# Tuning a nanobody against an M48 metallopeptidase

The target is an M48 family metallopeptidase from Caldilineaceae.

Target sequence: MTSSIHTLHFGDTAIEYTLIYAARKTLAIHVHPDRSVTVKAPAGSDFAALPPRQPPRRYVSGESFWYLGRHYRLKVSEGEREWVKLTRGYLEVTTPNKANTAYVQAQVEAWLRRQAQRHFHERVAALLPRFKPLALPEPELAVRAMKSRWGSCTGKGKITLNLHLMRAPKPCVDYVVVHELCHLVELNHGKGFYALMDRVMPDWRKRREELKQVEITQTTKYVIVNRQKIGKTMDELTTLWNENHPLDPIS

Starting nanobody, numbered sequentially: QVQLQESGGGLVQAGGSLRLSCAASGTDFSSGVFGWYRQAPGKQREWVAGIFPGGGTKYADFVKGRFTISRDNAKNTVFLQMNSLKPEDTAVYYCNRISASLFFDGNPWGKGTQVTVSS

All structures and binding effects here are computed, and only experiments could confirm them.

## Trial 1: F52W, P53F, S99R

Problem: In the binder's CDR2, F52 rests against target P137, K156, G157 and L184, and P53 against G155. S99, in CDR3, grazes target L134, V185 and E186. What do the larger F52W, P53F and S99R do?

Solution: Predicted binding is essentially unchanged, so the baseline stays. W52 adds target G155 and F53 reaches L187, while R99 remains peripheral. The extra bulk seems tolerated but unrewarded.

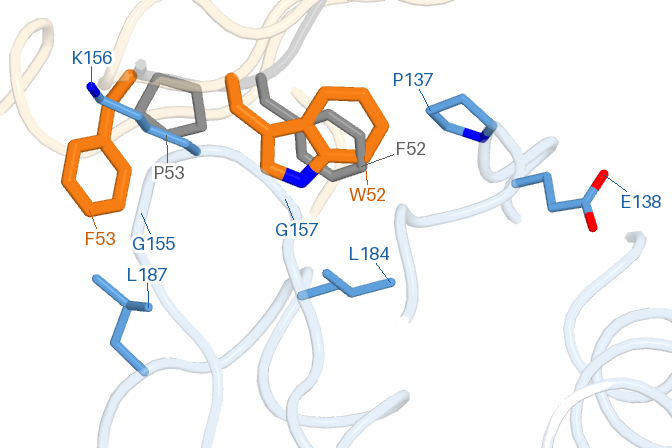
F52W and P53F near target P137, G155, K156 and L187, with old side chains gray, new ones orange and target residues blue. These views use one predicted model apiece and draw its polar contacts as dashes; some don't hold up in repeat predictions, and the text doesn't count them.

## Trial 2: A100V

Problem: A100, in the binder's CDR3, touches target E186 and G192 and hydrogen-bonds to E186 through its backbone. How does A100V fare?

Solution: It underperforms in silico and is dropped. The model cannot place it reliably, so any difficulty fitting the branched side chain into this baseline is conjecture.

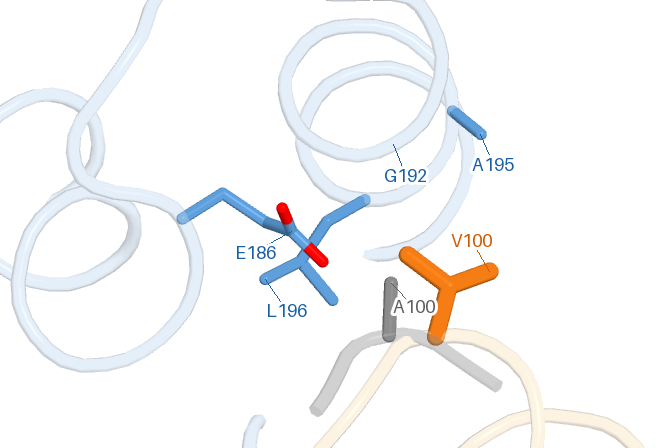
A100V beside target E186, G192, A195 and L196.

## Trial 3: F52V, G54T, F104W

Problem: Binder F52 covers target P137, K156, G157 and L184, G54 shares a backbone hydrogen bond with G155, and F104 touches helical A195. What follows from F52V, G54T and F104W?

Solution: The variant is less likely to bind, by the model, and is discarded without a dependable pose. Losing F52's ring or G54's flexibility could matter, as could enlarging F104.

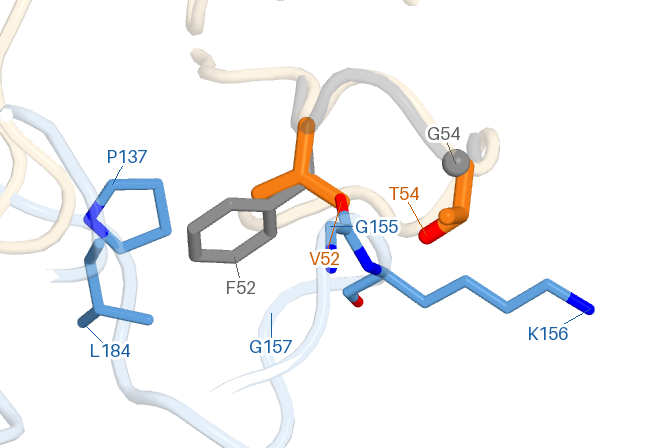
F52V and G54T, overlaid on the baseline pose, near target P137, G155, K156 and L184.

## Trial 4: K58R

Problem: K58, in the binder's CDR2, lies against target P137 and hydrogen-bonds to E138's backbone. Does K58R make a difference?

Solution: Predicted binding holds level, and the baseline stands. R58 keeps both interactions, and its forked tip also bonds to target G157's backbone. Either long, positive side chain apparently serves.

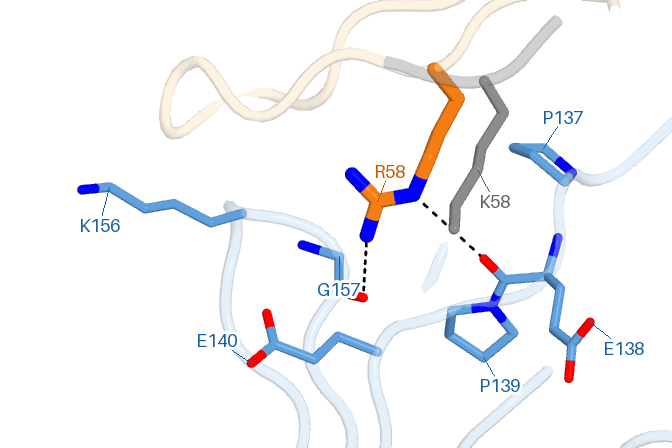
K58R near target P137, E138 and G157.

## Trial 5: S31T, T57A, K58R, L102R

Problem: Binder S31 (CDR1) and T57 (CDR2) have no lasting target contact. K58 engages target P137 and E138, and L102 (CDR3) leans on L134. How do S31T, T57A, K58R and L102R perform together?

Solution: They outperform the baseline in silico and are all carried forward. R58 again bonds to target G157, T31 brushes L187, R102 skims P133 and L134, and A57 stays clear. Binder I98 loses target V185, and F103 loses F131. Since K58R alone is neutral, its companions probably contribute, though the contacts do not show how.

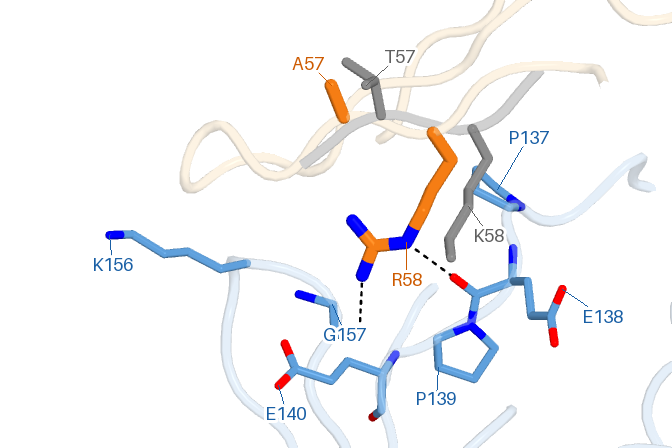
K58R and T57A, with target P137, E138 and G157.

## Trial 6: G55L, I98V, S99D

Problem: Binder G55 grazes target G155, I98 sits against L134 and P137, and S99 skirts L134, V185 and E186. What happens with G55L, I98V and S99D?

Solution: Predicted binding is much weaker, and the baseline stays. No trustworthy pose emerges. L55 might strain CDR2, V98 offers less hydrophobic surface, and D99 could repel target E186, but these effects cannot be separated.

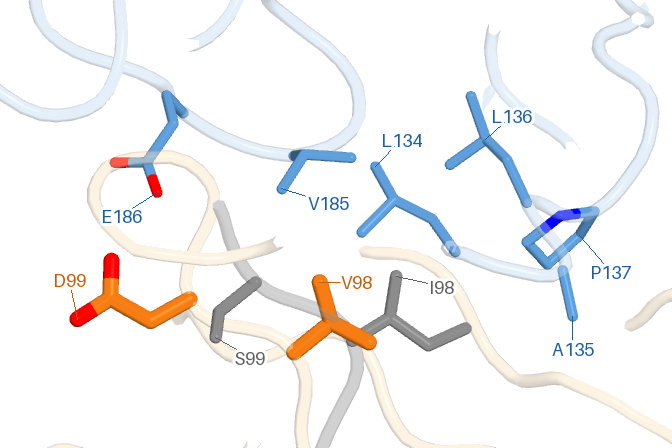
I98V and S99D, overlaid on the baseline pose, near target L134, P137, V185 and E186.

## Trial 7: F52Y, P53M, F103S

Problem: Binder F52 meets target P137, K156, G157 and L184, while P53 brushes G155. F103, in CDR3, spans target loop residues P133 and L134 and helix residues L196 and R199. What do F52Y, P53M and F103S bring?

Solution: By the model, this variant is far less likely to bind, and it is set aside with its pose unresolved. Serine cannot cover F103's largely hydrophobic patch, making F103S a plausible but unproven cause.

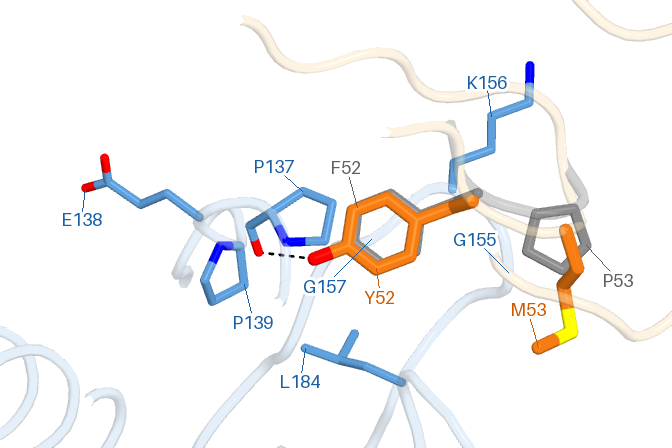
F52Y and P53M near target P137, G155, K156 and L184.

## Trial 8: F52W, I98Y, S99T, F104L

Problem: Binder F52 retains those partners, I98 touches target L134 and P137, S99 lies at the margin, and F104 meets A195, L196 and R199. How do F52W, I98Y, S99T and F104L fare?

Solution: The combination underperforms in silico, yields no convincing pose and is dropped. Because W52 is tolerated in trial 1, suspicion leans toward CDR3, perhaps crowding by Y98 or the loss of F104's ring.

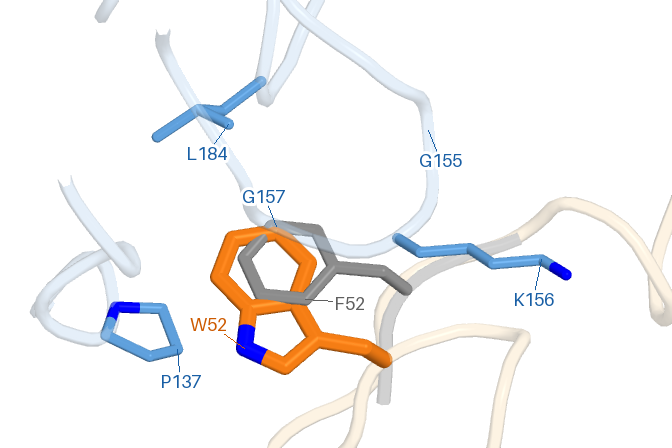
F52W beside target P137, K156, G157 and L184.

## Trial 9: G50Q

Problem: G50, in the binder's CDR2, has no side chain and only just reaches target P137. What does G50Q do?

Solution: Predicted binding becomes much stronger, making this the baseline. Q50 hydrogen-bonds to target L184's backbone, probably filling vacant space with a useful polar group.

Other contacts shift too. Binder Y37 bonds to target L134's backbone, F52 trades P137 for G155, and P53 reaches L187. Binder G54 loses its bond to target G155, and I98 leaves L134.

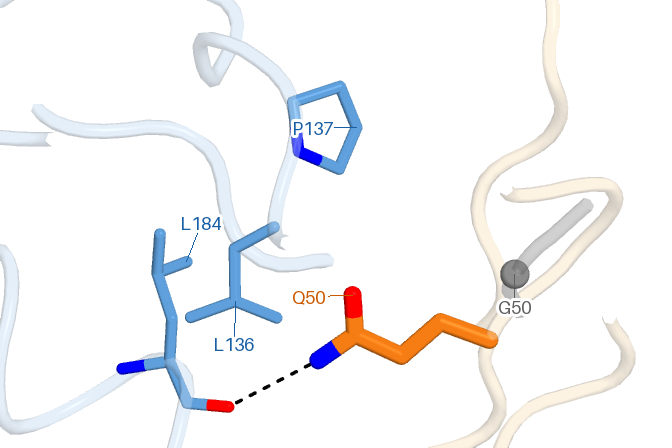
G50Q with target L136, P137 and L184.

## Trial 10: A100V

Problem: Binder A100 still touches target G192 and E186, with a backbone hydrogen bond to the latter. How does A100V behave alongside Q50?

Solution: The variant is less likely to bind, by the model, so alanine stays. V100 touches only target G192, while binder R58 loses target L184 and N107 loses P133. In this setting, valine seems to sacrifice E186 without compensation.

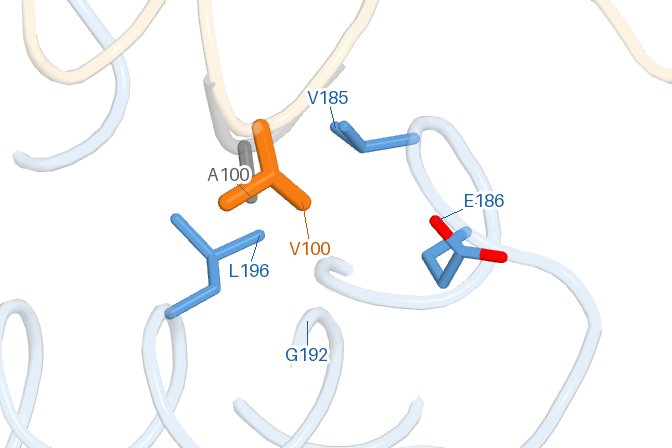
A100V near target V185, E186, G192 and L196.

## Trial 11: R97K, S101E, D105K

Problem: R97, S101 and D105, all in the binder's CDR3, make no persistent contact with the target. Do R97K, S101E and D105K matter?

Solution: Together they strengthen predicted binding and join the baseline. None of the new residues holds a contact either, so direct interactions cannot explain the gain. The redistributed charges may affect loop shape or longer-range electrostatics.

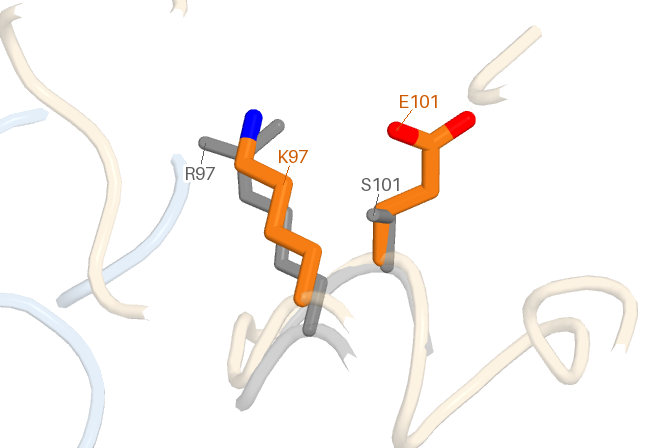
R97K and S101E, with no target residue close enough to show.

## Trial 12: F104W

Problem: Binder F104 lies against A195 and R199 on the target helix. What does the larger ring of F104W do?

Solution: It underperforms in silico, and phenylalanine stays. W104 touches the same partners, suggesting that the extra bulk finds nothing useful to cover.

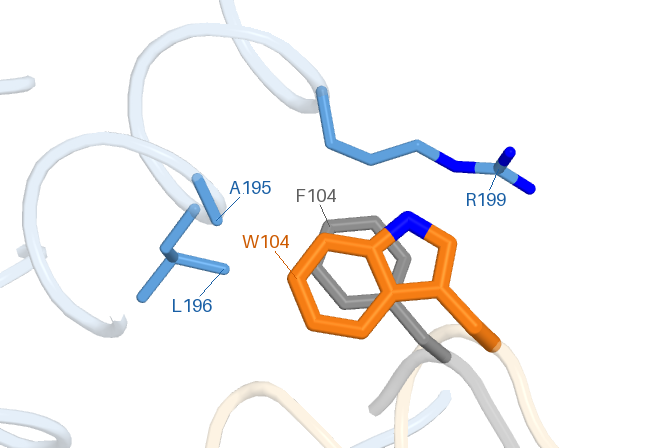
F104W against target A195, L196 and R199.

## Trial 13: A100V

Problem: Binder A100 retains its contacts with target E186 and G192, including the backbone bond to E186. How does A100V fare with K97, E101 and K105 present?

Solution: This time the design is more likely to bind, by the model, and becomes the baseline. V100 lacks the hydrogen bond but touches target E186, G192 and hydrophobic L196.

Binder Y37 shifts its bond from target L134 to A135, and F103 gains K132. Binder Q50 and F52 both leave target L184, with Q50 settling against P137. Given trials 2 and 10, the CDR3 changes from trial 11 probably let valine sit more favorably.

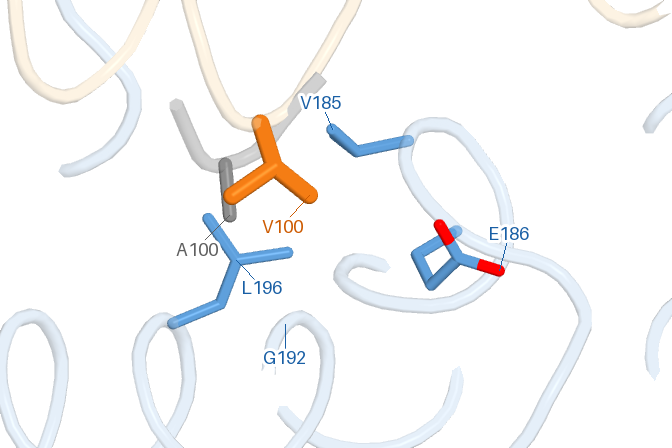
A100V among target V185, E186, G192 and L196.

## Trial 14: F104G

Problem: Binder F104 still rests on target A195 and R199. What happens when F104G removes its side chain?

Solution: Predicted binding falls sharply, and the change is rejected. G104 only brushes target R199, and contacts rearrange at binder Y37, Q50, R58 and I98. Glycine likely uncovers the helix and loosens CDR3.

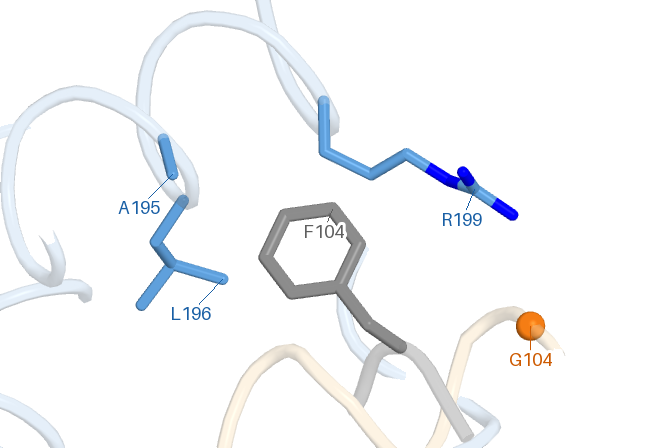
F104G beside target A195, L196 and R199.

## The resulting design

The best design comes from trial 13 and carries S31T, G50Q, T57A, K58R, R97K, A100V, S101E, L102R and D105K. It far outperforms the starting nanobody in silico, with a confidently predicted interface.

Final sequence: QVQLQESGGGLVQAGGSLRLSCAASGTDFSTGVFGWYRQAPGKQREWVAQIFPGGGARYADFVKGRFTISRDNAKNTVFLQMNSLKPEDTAVYYCNKISVERFFKGNPWGKGTQVTVSS

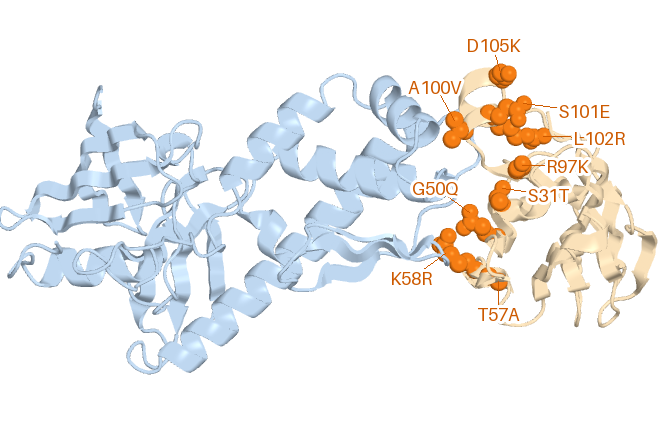
The final complex, with the target pale blue, the binder pale orange and changed side chains as orange spheres.

## What this target wants

The predictions favor hydrophobic CDR3 side chains against the target helix and nearby loops. Binder F103 bridges target F131, K132 and L134 to L196 and R199, while I98 covers L136 and V185. Phenylalanine suits binder position 104, over target A195 and R199, better than tryptophan or glycine. V100 is favored only once K97, E101 and K105 are present.

Along the target's P133–E138 loop, the model favors backbone hydrogen bonds, from binder N107 to P133, Y37 to A135 and R58 to E138. Binder W47 and W109 add aromatic cover. Glutamine is strongly preferred to glycine at binder position 50, beside target P137, and an aromatic at 52 appears to suit target G155–G157.

The predictions argue against stripping F104's ring and, less certainly, against shrinking F52 or F103 or replacing G54 or G55, changes tested only in combinations. Extra contacts alone do not ensure stronger predicted binding, and a change's value can depend on its neighbors.